Interviewer: The target is a DUF4177 domain-containing protein from Streptomycetaceae.

Target sequence: MTWEQDHAVYRVYFWDTASNQSHEYQVSEADVDEVLDWTRREAESQGWTYTVYAQVSDEGRPGLVRLCGVMGDPFAA

Starting nanobody: EVQLVESGGGLVQPGGSLTLSCAASGSGWTPIIQAWYRQAPGKKRELVAGIDNEGTIFYMDSVKGRFTISRDNAKNSVYLQMNSLRAEDTAVYYCTAEFHRIGSGMHVQYWGQGTLVTVSS

Backbone model:
Amino acid sequence: MTWEQDHAVYRVYFWDTASNQSHEYQVSEADVDEVLDWTRREAESQGWTYTVYAQVSDEGRPGLVRLCGVMGDPFAA
Amino acid sequence: EVQLVESGGGLVQPGGSLTLSCAASGSGWTPIIQAWYRQAPGKKRELVAGIDNEGTIFYMDSVKGRFTISRDNAKNSVYLQMNSLRAEDTAVYYCTAEFHRIGSGMHVQYWGQGTLVTVSS
């Protein structure tokens, strides 16, 4: 059984540990290389770290697959 | 850098009113859509109201006639006037801004940190 989605939906978090803030984006209508390019440039410009997920559905349940970046929430204990 | 700061949430009785504000800061962004979403405990995020760059407005059915979205471009702010509040309106309300990356079709939607609205008798 095979299906295709031409553009995935991405969840991007930027982690600004200097000010204890996170920035959440939903990103769509792009291939992953464009999403990663934008993410890395924005993070470099601001001095942030980041995590990029693809949003997926597993038997109707929403989920996130981490594609790159830091694991977990840097603001968690 | 882009920042969205929500304010105006709080505890209110049924039938009461609140005004939520969303102040945007940062250079060089021009959103095509600004919107409010909400998330109640145990529920998915849902779109409440939105306004596009031409002034076209959307409301979810359950808030029509009670909520009003507005924008003040001089202050880079978006507002949600919530009247006749009900217990079902209890949620964290998020401000969002959506734009296209210049030179591509990529959609980028920024999410604020959220402001809690509690409607309780």
């Amino acid at each position: 059984m095979t299906w295709e989605q031409d553009h995935a939906v991405y969840r991007v978090y930027f982690w600004d540990t200097a000010s204890n803030q996170s920035h959440e984006y939903q990103v769509s209508e792009a291939d992953v290389d464009e999403v990663l390019d934008w993410t890395r440039r924005e993070a470099e410009s601001q001095g942030w770290t980041y995590t990029v997920y693809a949003q997926v559905s597993d038997e109707g349940r929403p989920g996130l697959v981490r594609l790159c970046g830091v694991m977990g929430d840097p603001f968690a204990a | 850098e882009v920042q969205l700061v929500e304010s105006g949430g709080g505890l209110v009785q049924p039938g009461g009113s609140l005004t939520l504000s969303c102040a945007a800061s940062g250079s060089g962004w021009t959103p095509i859509i600004q919107a409010w979403y909400r998330q109640a405990p145990g529920k998915k995020r849902e779109l409440v109201a939105g306004i596009d760059n031409e002034g076209t407005i959307f409301y979810m059915d359950s808030v029509k006639g009670r909520f009003t979205i507005s924008r003040d471009n001089a202050k880079n702010s978006v507002y949600l006037q919530m009247n006749s509040l009900r217990a079902e309106d209890t949620a964290v309300y998020y401000c969002t801004a959506e734009f296209h990356r210049i030179g591509s079709g990529m959609h980028v939607q920024y999410w604020g940190q959220g402001t809690l609205v509690t409607v309780s008798s």

Designer: Every structure and outcome here is computed by a prediction model, not measured.

Interviewer: What does the first candidate, M106→Y + Q109→K, do?

Designer: In the binder's CDR3 loop, M106 nestles among target V27, A30, E34, V35 and W38, while Q109 pairs backbones with target Q26. The mutations are predicted to weaken binding greatly, leaving no reliable pose. Tyrosine may fit methionine's niche badly, though the two effects cannot be separated.

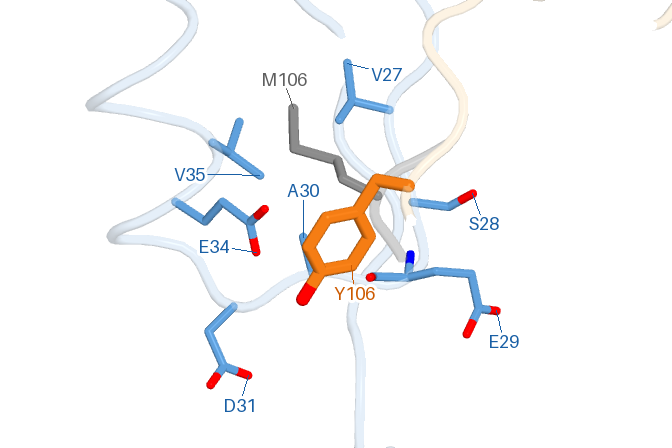
M106→Y overlaid on the earlier pose near target V27, A30, E34 and V35, with the old side chain gray, the new orange and target residues blue. These views use one predicted model apiece and draw its polar contacts as dashes; the text goes by what most predictions agree on, which may be fewer bonds.

Interviewer: And G105→V + H107→Y, also on the starting design?

Designer: G105 grazes target S28 and E29; H107 pairs backbones with S28 and rests against E29. This is a poorer predicted binder. Y107 keeps those contacts, V105 brushes target E29 and E34, and binder E1 gains a hydrogen bond to target Q46, so the contacts don't explain the decline.

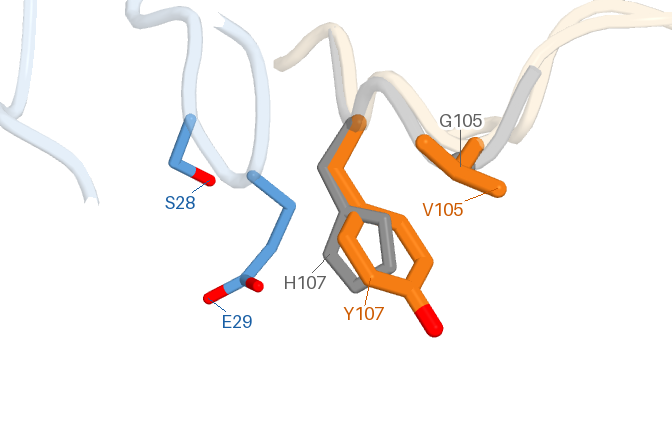
G105→V + H107→Y beside target S28 and E29.

Interviewer: What about G105→S alone?

Designer: Replacing that glycine, which only skims the target, is predicted to strengthen binding, and this candidate becomes the current lead. Serine hydrogen-bonds to the backbone of target E29, which may help steady the loop.

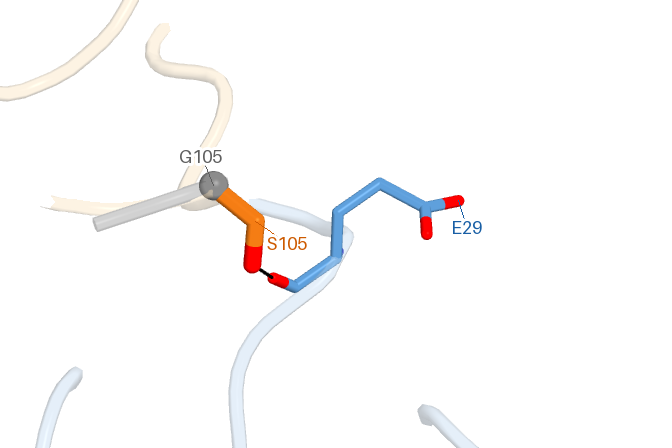
G105→S beside target E29.

Interviewer: How does S104→T fare?

Designer: S104 hydrogen-bonds to E34 on a target helix. Threonine makes a poorer predicted binder. That bond disappears, as does a salt bridge the current lead makes from binder R101 to E34. The extra methyl group probably disturbs a closely fitted polar cluster.

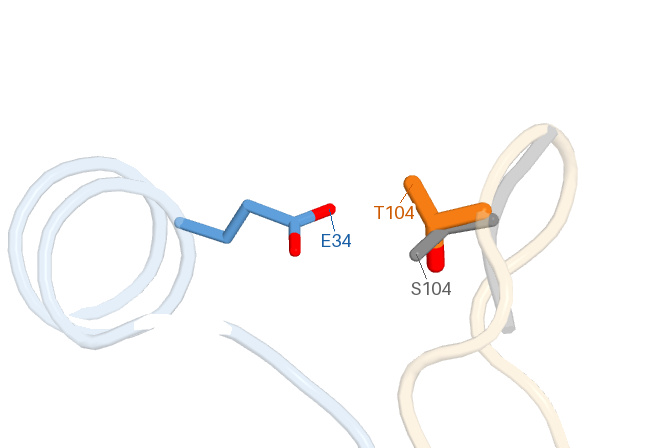
S104→T beside target E34.

Interviewer: What happens with S104→D + Y110→D?

Designer: S104 bonds to target E34, while Y110 lies against target H23 and Y25 and hydrogen-bonds to H23. Predicted binding weakens sharply, and no dependable complex emerges. Plausibly D104 repels E34 and D110 cannot replace the aromatic surface, but either could dominate.

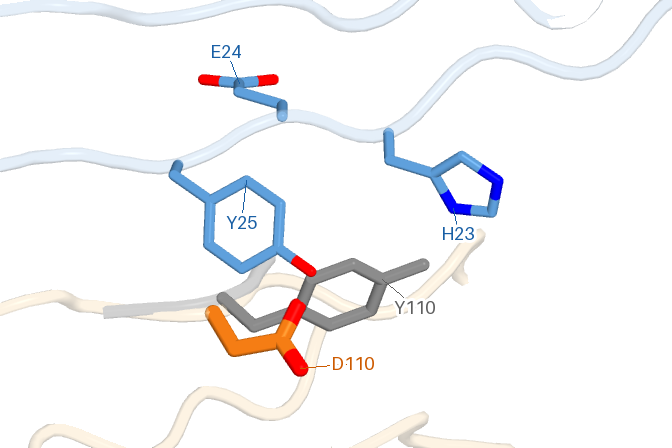
Y110→D near target H23, E24 and Y25.

Interviewer: And R101→H + Y110→N?

Designer: R101 forms salt bridges with target E34 and D37 and leans on W38, close to the target's positive R41. Y110 covers target H23 and Y25. The candidate is a far poorer predicted binder. H101 retains only W38, N110 only Y25, and binder S104 loses its bond to E34. Both replacements seem too short to reach all the former partners.

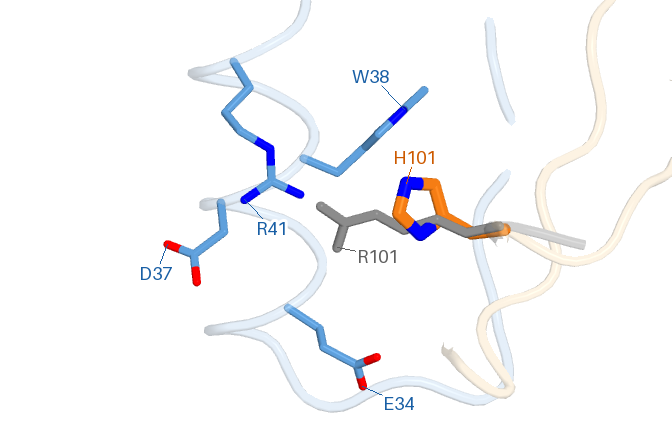
R101→H near target E34, D37, W38 and R41.

Interviewer: What does M106→V do?

Designer: Methionine fills the largely hydrophobic niche between target V27, A30 and the helix carrying W38. Valine alone is predicted to weaken binding drastically. The binder has no trustworthy placement, which suggests that a short, branched side chain cannot reach where the long, flexible one does.

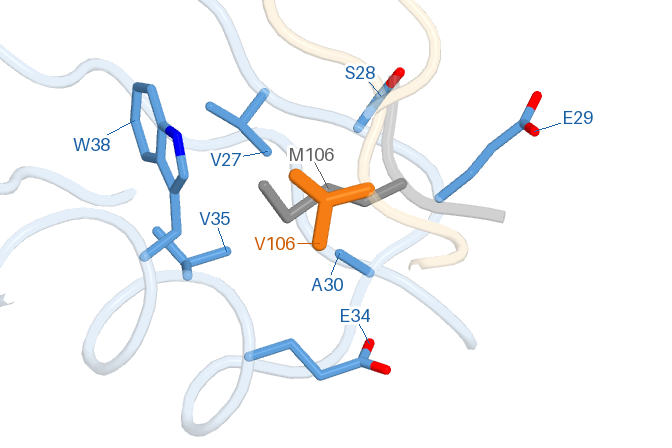
M106→V among target V27, A30, E34, V35 and W38.

Interviewer: How about Y110→H?

Designer: Tyrosine contacts H23 and Y25 on a target strand. With histidine, predicted binding weakens. It still meets Y25 and bonds to the backbone of target E24, but loses H23. Salt bridges from binder R45 to target E24 and binder R101 to target D37 also go, while binder V2 and V108 gain contacts with target Y25 and V27, respectively. The smaller ring may shift how the nanobody sits.

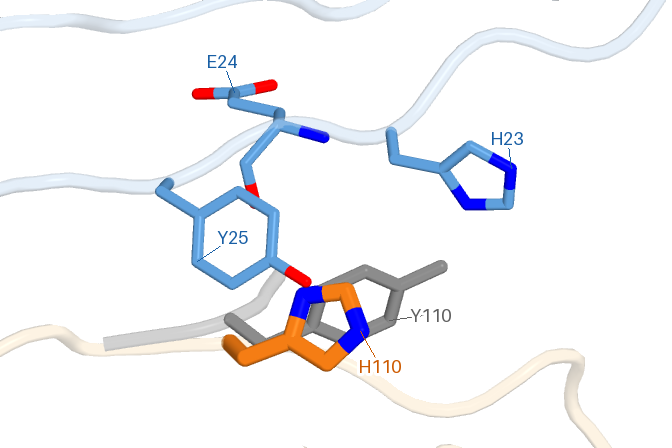
Y110→H near target H23, E24 and Y25.

Interviewer: What comes of I32→L + H107→L?

Designer: I32, in CDR1, has no consistent target contact; H107 pairs backbones with target S28 and lies against E29. This is a better predicted binder, so both mutations join S105 in the current lead. L107 keeps the same contacts and L32 still makes no lasting ones, leaving the gain unexplained and neither mutation with individual credit.

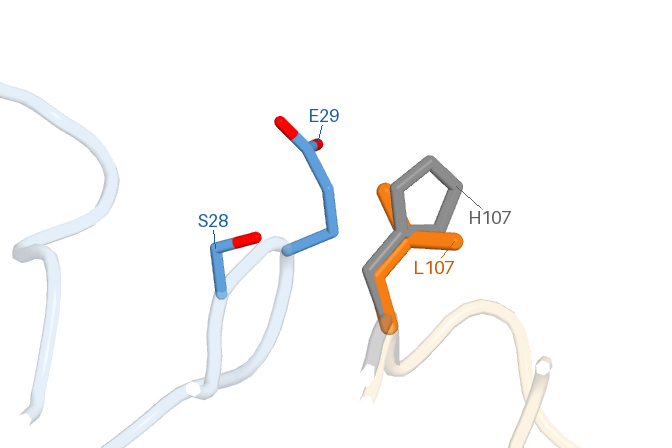
H107→L beside target S28 and E29.

Interviewer: And S105→P + V108→L?

Designer: S105 bonds to the backbone of target E29, and V108 sits against target Y25 and W38. Together the mutations are predicted to strengthen binding, and both carry forward. Proline gives up the bond and merely brushes E29, while leucine adds contact with target V27. Fuller hydrophobic packing, a stiffer loop or both could be responsible.

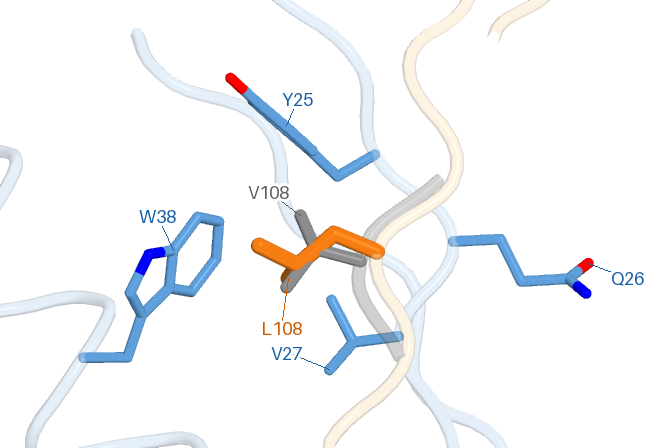
V108→L near target Y25, V27 and W38.

Interviewer: What about L108→W?

Designer: Leucine spans target Y25, V27 and W38. Tryptophan gives a much poorer predicted binder, with no convincing docked arrangement. Its double ring is probably too bulky for the space between strand and helix.

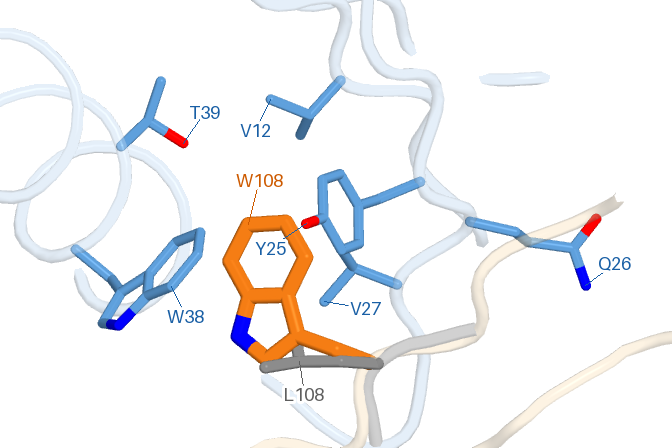
L108→W among target V12, Y25, V27, W38 and T39.

Interviewer: How does P105→T compare?

Designer: Proline has only glancing contact with target E29. Predicted binding is essentially unchanged, so the current lead keeps proline. Threonine restores the bond to E29's backbone, while binder K44 loses contact with target P62. That bond appears to be just one of several ways to support this part of the loop.

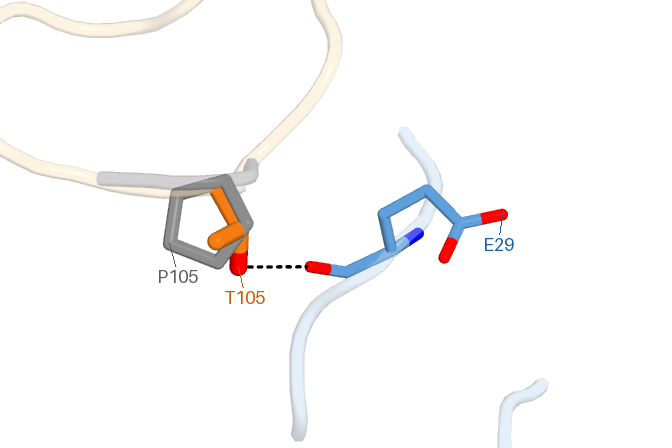
P105→T beside target E29.

Interviewer: What follows from S104→D + L108→G?

Designer: S104 bonds to target E34, and L108 covers target Y25, V27 and W38. The pair is predicted to weaken binding severely, and the pose becomes uncertain. Aspartate beside glutamate likely brings repulsion, while glycine would leave the hydrophobic patch bare; their shares are unknown.

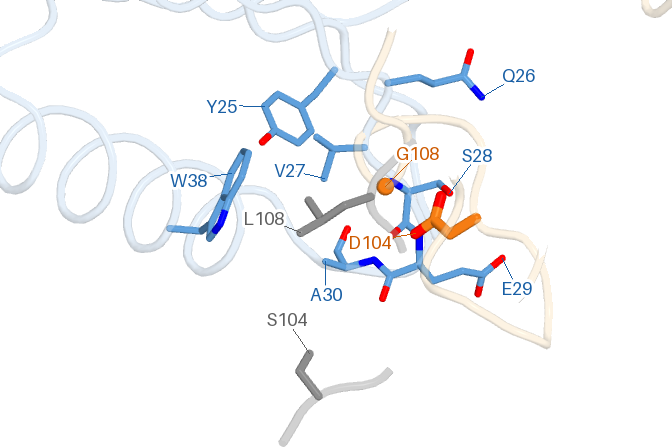
S104→D + L108→G overlaid on the earlier pose near target Y25, V27, E29 and W38.

Interviewer: And R101→K + L108→V?

Designer: R101 bridges to target E34 and D37 and touches W38, while L108 reaches target Y25, V27 and W38. This is a far poorer predicted binder, despite the conservative chemistry. Lysine keeps E34 and W38 but loses D37, and valine loses V27. Arginine's broad charged group may be needed to span both acids, although the shorter residue at 108 could also contribute.

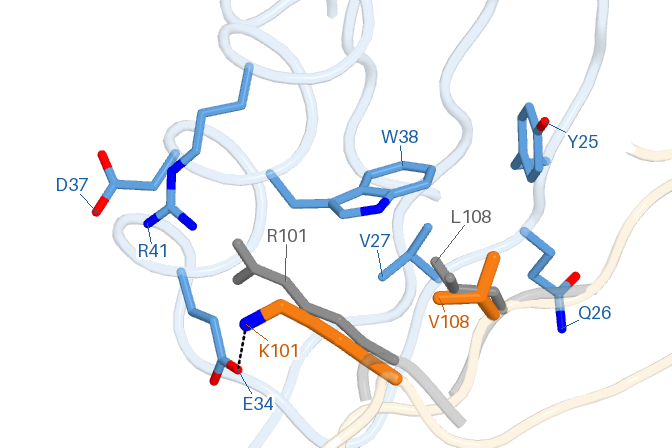
R101→K + L108→V near target Y25, V27, E34, D37 and W38.

Interviewer: What does Q109→R change?

Designer: Q109 holds target Q26 through a backbone hydrogen bond. Predicted binding stays about level, and glutamine remains. Arginine preserves the pairing and adds another hydrogen bond and packing with Q26, suggesting that the backbone matters more here than extra contacts.

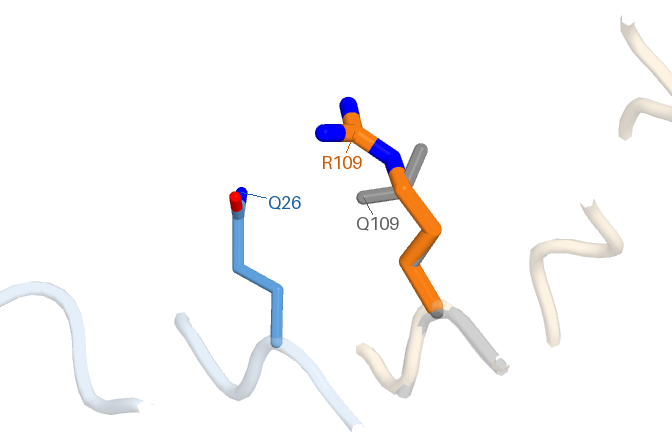
Q109→R beside target Q26.

Interviewer: How does L107→K + L108→Y fare?

Designer: L107 pairs with target S28 and rests on E29; L108 contacts target Y25, V27 and W38. Binding is predicted to weaken greatly. K107 keeps the backbone bond but leaves E29, and Y108 loses V27. Binder R101 also loses both salt bridges, and S104 its bond to target E34. The larger tyrosine may push the loop off the helix, though lysine's part is not isolated.

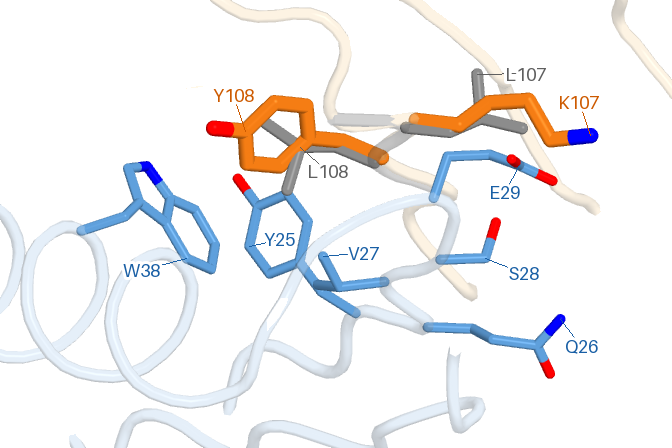
L107→K + L108→Y near target Y25, V27, S28, E29 and W38.

Interviewer: Which candidate is best overall?

Designer: The one carrying I32→L + G105→P + H107→L + V108→L. It is a far better predicted binder than the start, with a confidently modelled interface.

Final sequence: EVQLVESGGGLVQPGGSLTLSCAASGSGWTPLIQAWYRQAPGKKRELVAGIDNEGTIFYMDSVKGRFTISRDNAKNSVYLQMNSLRAEDTAVYYCTAEFHRIGSPMLLQYWGQGTLVTVSS

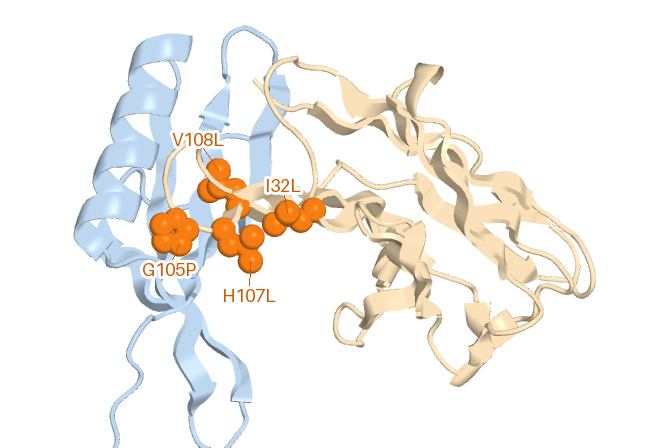
The whole final complex, with the target pale blue, the binder pale orange and side chains that differ from the start as orange spheres.

Interviewer: What does this target want from a binder?

Designer: The predictions favor a binder strand running along the target's, with positions 107, 109 and 111 pairing backbones with target S28, Q26 and E24. Between that target strand and the neighboring helix, they favor well-fitted hydrophobic side chains: long, flexible methionine at binder position 106 and a medium aliphatic residue such as leucine at 108. Tyrosine at 110 covers target H23 and Y25. Facing the helix's acids, arginine at 101 spans target E34 and D37, while a small serine at 104 bonds to E34.

Binder position 105 is more forgiving, accepting serine, proline or threonine, and 109 takes glutamine or arginine. The predictions argue against valine at 106, tryptophan at 108, threonine at 104 and histidine at 110. With less certainty, since these mutations come only in pairs, they also discourage aspartate at 104 or 110, tyrosine at 106 or 108, glycine at 108 and shorter replacements for R101.